# A minibinder for a Sneathiella v-SNARE N-terminal domain protein

The target was a vesicle transport v-SNARE N-terminal domain-containing protein from Sneathiella sp., possibly represented here by a single domain. Its site was a helical surface on which charged and polar side chains lay among alanines, leucines, a valine and a tryptophan.

Target sequence: MAFGAPVAFAANTSATTSESDVSVEDVQAKISETFDSISNYTVDQRDEAVESIKETLAELDQEIDELEADARDQWADMSEATREKTSAALVELRKQRNMLGEQFGAMQQGADSTWDDMKAGLADAWAAVKEAWQNVIGSEKAE

Starting binder, 65 residues: PTVEEIRRLFERLRRMRREGTASREEIRRLARRIRRDIEEADPPPDELDMIIFERELEFVERELQ

The predicted pose of the binder on its target:
């Protein structure tokens, strides 16, 4: 239950959770909605923001695990060039995910006066994760 | 240990870091166990798994420094 959200935030928190066979694009969009909605949180709502982001990061970690498993299952059938691109993309995705986690930690521990900067840093870190995620998908299709 | 067991330890490590419920020493202890298990894995991790495992461990170990 999202409390204290200023506008349509509450409607976005559960919009797509009922579907188990969603496309990668749909999952990316769902996670993006959480990170996009961060701008709506005030500093007084830090605890609610933190809990929503923790849940979303758990989902992101699960999706990254699935990307790695998919690459593992197809590894033997990949060309050397595709293997190099795919492994480099997966490494980059984990790096950006870890950097997002650092920004999340800063958001949890930061002074109230830095709240807007912390929200912006988290949004930027998510954009980097999303780009890396799309590059993993593109690397598997690069034939 | 199996590579699948190692992946589950990484999942636990990520959860501990995400939730913030583990001390630095608990995280360090798990990272050391994972590194040991990689060395002892039978069969050993394949090329992709080694790339992924080593990158994640390096990040965690740097964070603990």
């Amino acid at each position: 239950m999202a409390f204290g959200a200023p506008v349509a935030f509450a409607a976005n928190t559960s919009a797509t959770t009922s579907e188990s066979d969603v496309s990668v694009e749909d999952v990316q969009a769902k996670i993006s909605e959480t990170f996009d909605s961060i701008s709506n949180y005030t500093v007084d709502q830090r605890d609610e923001a933190v809990e929503s982001i923790k849940e979303t990061l758990a989902e992101l970690d699960q999706e990254i695990d699935e990307l790695e498993a998919d690459a593992r299952d197809q590894w033997a059938d990949m060309s050397e060039a595709t293997r190099e691109k795919t492994s480099a993309a997966l490494v980059e995705l984990r790096k950006q995910r870890n950097m997002l986690g650092e920004q999340f930690g800063a958001m949890q521990q930061g002074a109230d006066s830095t709240w807007d900067d912390m929200k912006a840093g988290l949004a930027d870190a998510w954009a980097a994760v999303k780009e890396a995620w799309q590059n993993v998908i593109g690397s598997e299709k690069a034939e | 240990p199996t590579v699948e067991e190692i992946r589950r330890l990484f999942e636990r490590l990520r959860r501990m870091r995400r939730e913030g419920t583990a001390s630095r020493e608990e995280i360090r202890r798990l990272a050391r166990r994972i590194r040991r298990d990689i060395e002892e894995a039978d069969p050993p991790p394949d090329e992709l798994d080694m790339i992924i495992f080593e990158r994640e461990l390096e990040f965690v170990e740097r964070e603990l420094q």

The binder's first helix faced target Leu57, Asp61 and Asp65, while its third ran past target Trp75, Val91 and Asn98. All structures and outcomes here were computed, and none was measured in a laboratory. Each step made substitutions in the binder, starting from the best design so far and judged against it.

Step 1. With Arg7Met + Glu11Leu swapped in, the design was predicted to be a far weaker binder. Met7 still rested against target Arg72, and Leu11 only grazed target Asp65. Two like-charge pairings disappeared, which might have been expected to help, but binder Glu56 lost its hydrogen bond to target Asn98.

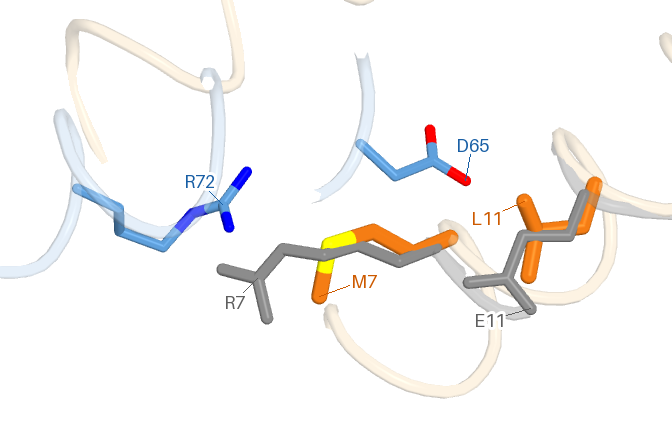
Arg7Met + Glu11Leu near Asp65 and Arg72, with old side chains in gray, new ones in orange and target residues in blue. Dashes in these pictures mark polar contacts in a single prediction; a bond that most other predictions lack is treated as absent in the text.

Step 2. Introducing Glu19Asp + Leu48Phe sharply lowered predicted affinity. Position 19 remained peripheral. Leu48 had nestled among target Ala71, Arg72, Trp75 and Ser87; the larger ring reached target Glu68 and Leu90 but left Ser87, and binder Ile52 lost contact with Glu68. Crowding was plausible, though neither substitution was tested alone.

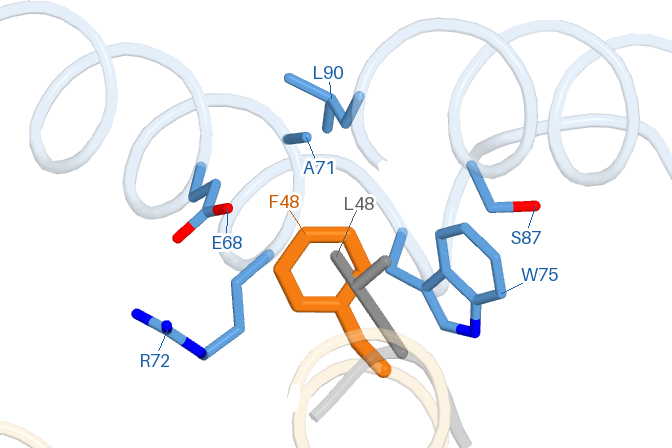
Leu48Phe among target Glu68, Ala71, Arg72, Trp75, Ser87 and Leu90.

Step 3. The binding outlook for Arg7Gln + Arg14Lys was likely strongly negative. The binder could no longer be placed with confidence. Arg14 had formed a salt bridge with target Asp65 and leaned against target Arg94. Lysine retained the charge but lacked the flat guanidinium group, which may have mattered, as may the change beside target Arg72 at position 7.

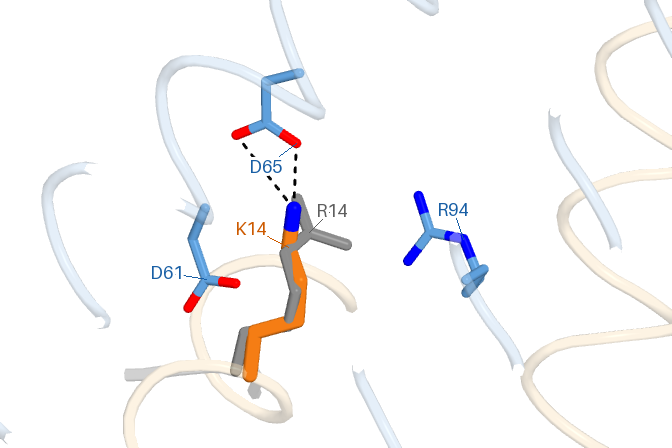
Arg14Lys with target Asp61, Asp65 and Arg94.

Step 4. For Arg7Gln + Phe59Gln, computed affinity was diminished. Gln7 scarcely reached target Arg72, and Gln59 merely brushed target Lys95, whereas the phenyl ring had lain against target Asn98. Binder Asp46 gained a salt bridge to Arg72, but binder Arg18 lost its bridge to target Asp61 and Glu56 its bond to Asn98, suggesting a shifted binder.

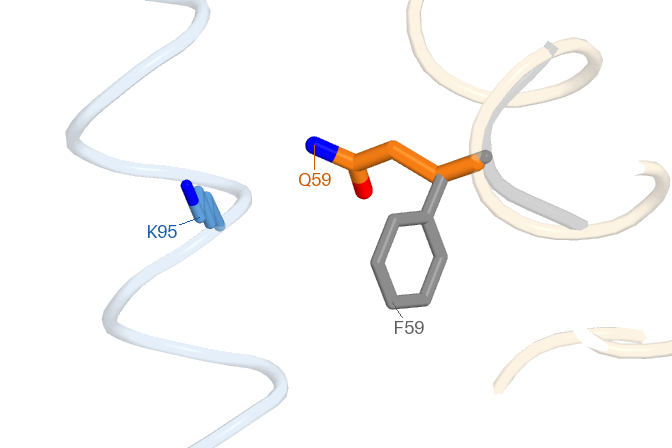
Phe59Gln near target Lys95, with the old binder laid onto the new pose.

Step 5. Swapping in Arg17Gln + Leu48Asn gave a much weaker predicted binder, with no dependable binding arrangement. Arg17 had hydrogen-bonded to target Asn98, and Leu48 had filled the niche beside target Trp75. Shortening the first or putting a polar amide in place of the second could each have been costly.

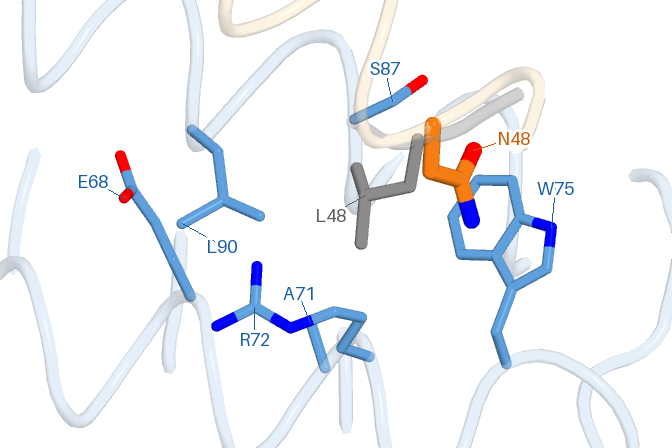
Leu48Asn near target Ala71, Arg72, Trp75 and Ser87, with the variant laid onto the earlier design's pose.

Step 6. Introducing Ile52Arg greatly lowered modelled affinity and left the binder's position uncertain. Isoleucine had sat against target Glu68. Although that acid might seem a natural partner for arginine, the location probably suited a compact nonpolar group better than a long, charged one.

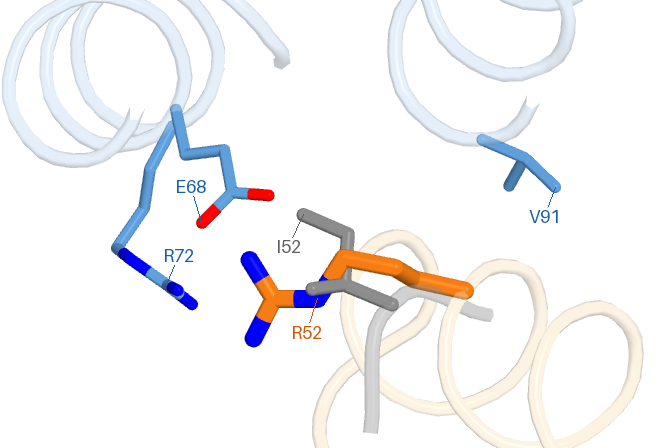
Ile52Arg with target Glu68, Arg72 and Val91.

Step 7. For Glu19Arg, the predicted outlook was strongly negative. Both side chains made only marginal contact with target Lys54, and binder Glu56 lost its hydrogen bond to target Asn98. Repulsion from the lysine was possible, but the local contacts did not explain so large an effect.

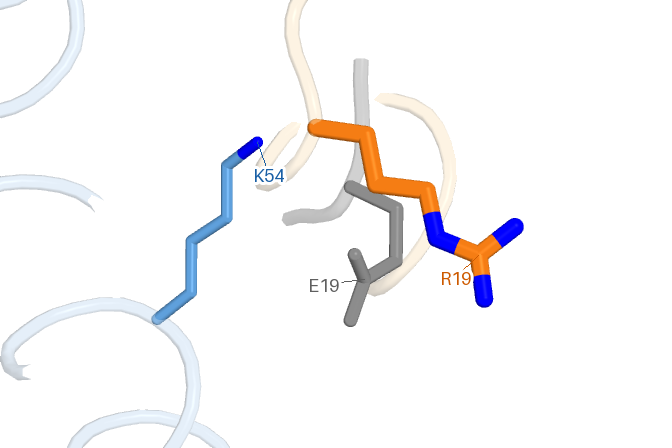
Glu19Arg beside target Lys54.

Step 8. With Arg55Gln + Phe59Tyr, predicted affinity improved, and both substitutions were carried forward. Gln55 preserved the arginine's contact with target Val91 without its charge. Tyr59 kept a ring against target Asn98, extended to target Glu102, and hydrogen-bonded to both Glu102 and the Asn98 backbone. The added hydroxyl offered an attractive explanation, although the pair's contributions were not separated.

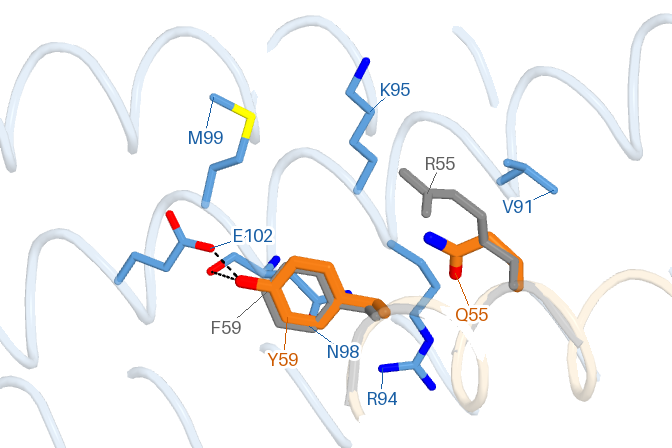
Arg55Gln + Phe59Tyr with target Val91, Asn98 and Glu102.

Step 9. Swap in Ile52Leu, and the result was a stronger predicted binder, which became the best design so far. Leucine lay against target Glu68 just as isoleucine had, so the contacts did not explain the gain. Branching farther from the backbone, it may have fitted more comfortably or better supported the helix.

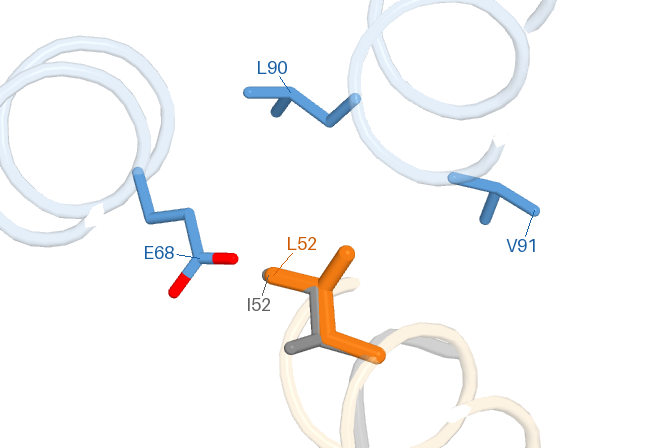
Ile52Leu with target Glu68, Leu90 and Val91.

Step 10. Introducing Arg18Tyr + Glu47Tyr cut expected affinity severely. Arg18 had covered target Leu57 and Ala58 and paired with Asp61; Tyr18 instead met target Gly101, Phe104 and Gln108. Tyr47 found no stable partner where glutamate had touched target Trp75. Binder Arg14, Arg17 and Glu19 also lost contacts, suggesting that the first helix had moved.

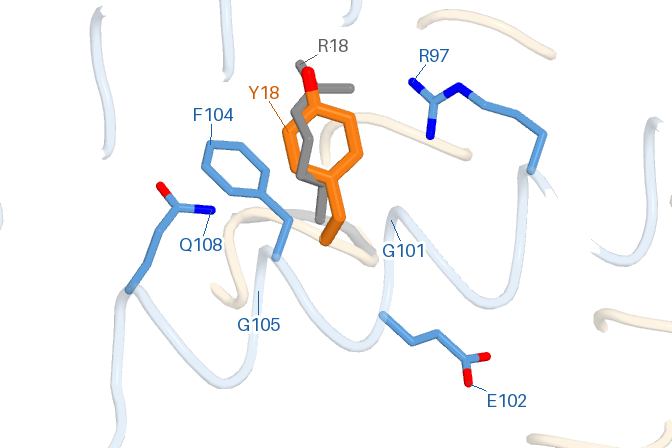
Arg18Tyr near target Gly101, Phe104 and Gln108, with the old binder laid onto the new pose.

Step 11. The binding outlook for Leu52Phe was likely negative. The ring kept target Glu68 and added Leu90, while binder Gln55 gained a hydrogen bond to the backbone of target Val91. However, binder Arg17, Glu47 and Ile51 lost their contacts with target Asn98, Trp75 and Ser87, respectively. The extra bulk may have disturbed the fit.

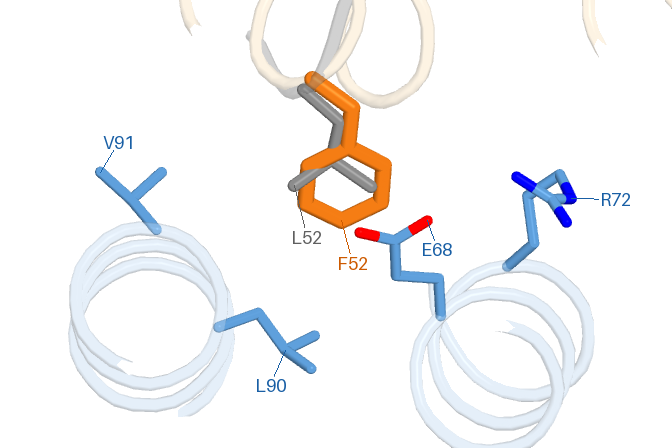
Leu52Phe with target Glu68, Arg72, Leu90 and Val91.

Step 12. With Glu47Ala, computed affinity was essentially retained, and the substitution was not adopted. Alanine gave up the glutamate's contact with target Trp75 and made no lasting replacement, implying that this contact contributed little.

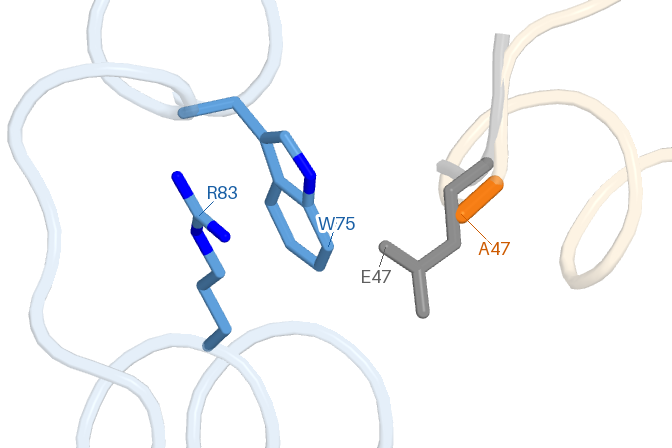
Glu47Ala near target Trp75 and Arg83.

Step 13. Swapping in Glu11Lys left the design predicted to bind much as before, and Glu11 stayed. The charge reversal removed an acid from beside target Asp65, but lysine hardly reached that residue. A complementary charge apparently offered little without a close partner.

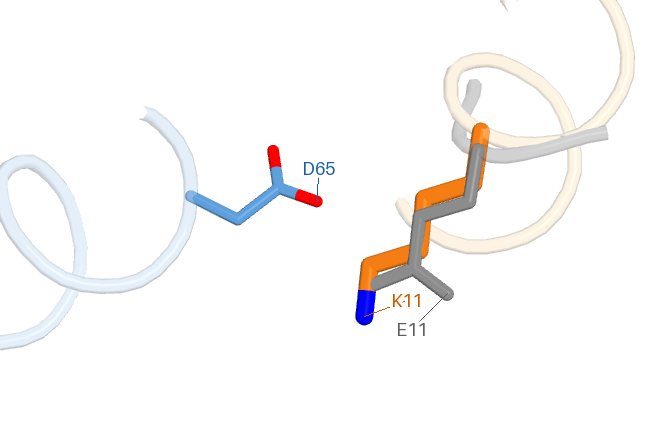
Glu11Lys beside target Asp65.

Step 14. Introducing Leu52Asn + Glu56Thr lowered predicted affinity drastically. Asn52 traded nonpolar contact with target Glu68 for a hydrogen bond, while the shorter Thr56 lost the bond to target Asn98. Binder Ile51 moved from target Ser87 to Val91. The new bond evidently did not offset the combined losses.

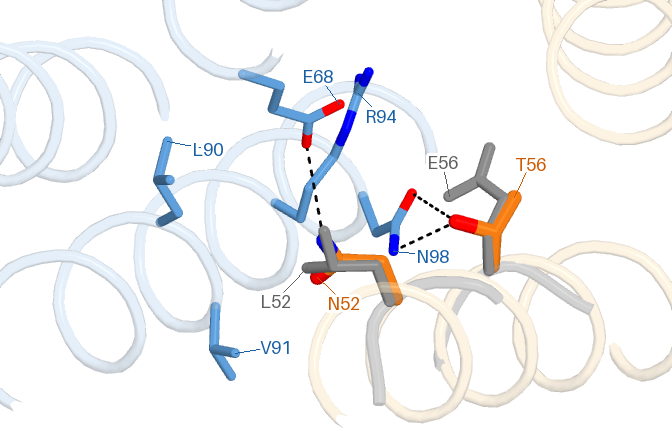
Leu52Asn + Glu56Thr near target Glu68 and Asn98, with the old binder laid onto the new pose.

Step 15. For Glu56Val, the computed outlook was strongly negative. Valine could not hydrogen-bond to target Asn98 and only skimmed target Arg94, and binder Ile51 left target Ser87. Made alone, this substitution suggested that position 56 needed glutamate's reach and polar tip, though valine's poor fit to helices may have contributed.

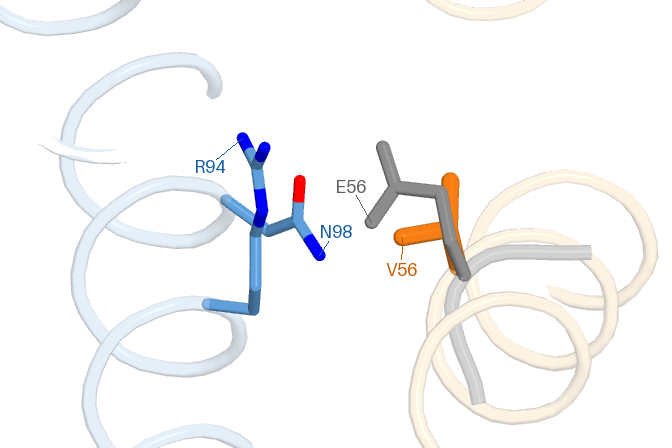
Glu56Val with target Arg94 and Asn98.

Step 16. With Leu52His, modelled affinity was greatly diminished. Like phenylalanine, histidine contacted target Glu68 and Leu90, with binder Gln55 bonding to the target Val91 backbone and binder Arg17 and Ile51 losing their partners. Its heavier penalty may have reflected polarity added to an awkward ring shape.

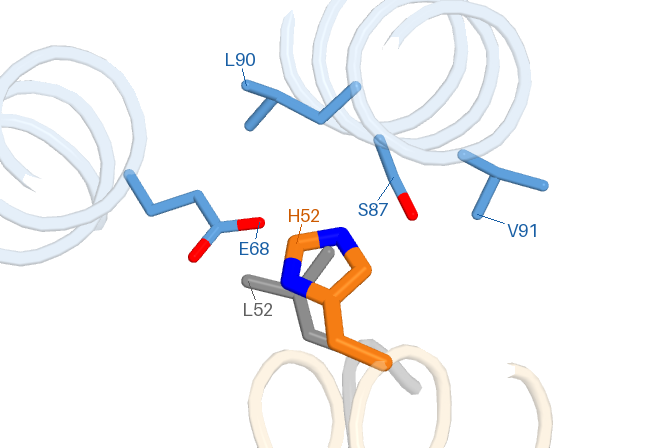
Leu52His with target Glu68, Ser87, Leu90 and Val91.

Step 17. Swapping in Glu47Asp gave about the same predicted binding, and Glu47 was kept. The shorter acid lost touch with target Trp75. Binder Arg17 also parted from target Asn98, and Ile51 from target Ser87, so those losses alone were unlikely to explain the declines in earlier steps.

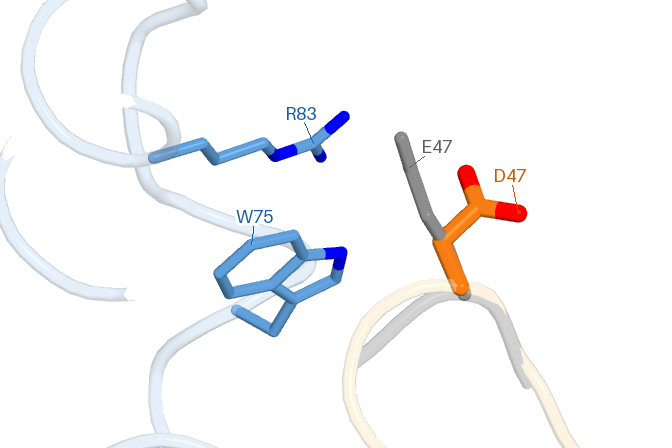
Glu47Asp near target Trp75 and Arg83.

The best design overall came from step 9 and carried Ile52Leu + Arg55Gln + Phe59Tyr. It had a confidently modelled interface and was predicted to bind far better than the starting design.

Final binder: PTVEEIRRLFERLRRMRREGTASREEIRRLARRIRRDIEEADPPPDELDMILFEQELEYVERELQ

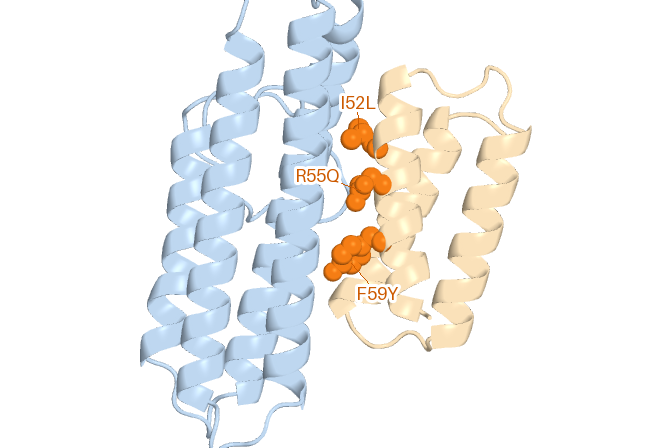
The whole final complex, with the target in pale blue, the binder in pale orange and side chains that differ from the start as orange spheres.

For this target, the predictions favored a third helix combining aliphatic packing with well-placed hydrogen bonds. The clearest preferences were leucine at binder position 52, against target Glu68, and glutamate at 56, reaching target Asn98. Tyr59, bonding to target Glu102, was favored together with Gln55 over target Val91. Binder Leu48 beside target Trp75, and Arg14 and Arg18 paired with target Asp65 and Asp61, appeared worth preserving, although they were changed only in combinations. Binder Asp49 bridged to target Arg72 but was never varied.

The predictions disfavored rings or arginine at binder position 52, short branched side chains at 56 and arginine at 19. Position 47 tolerated alanine or aspartate, and position 11 tolerated lysine, without predicted gain. Extra contacts or better-matched charges did not by themselves signal stronger predicted binding.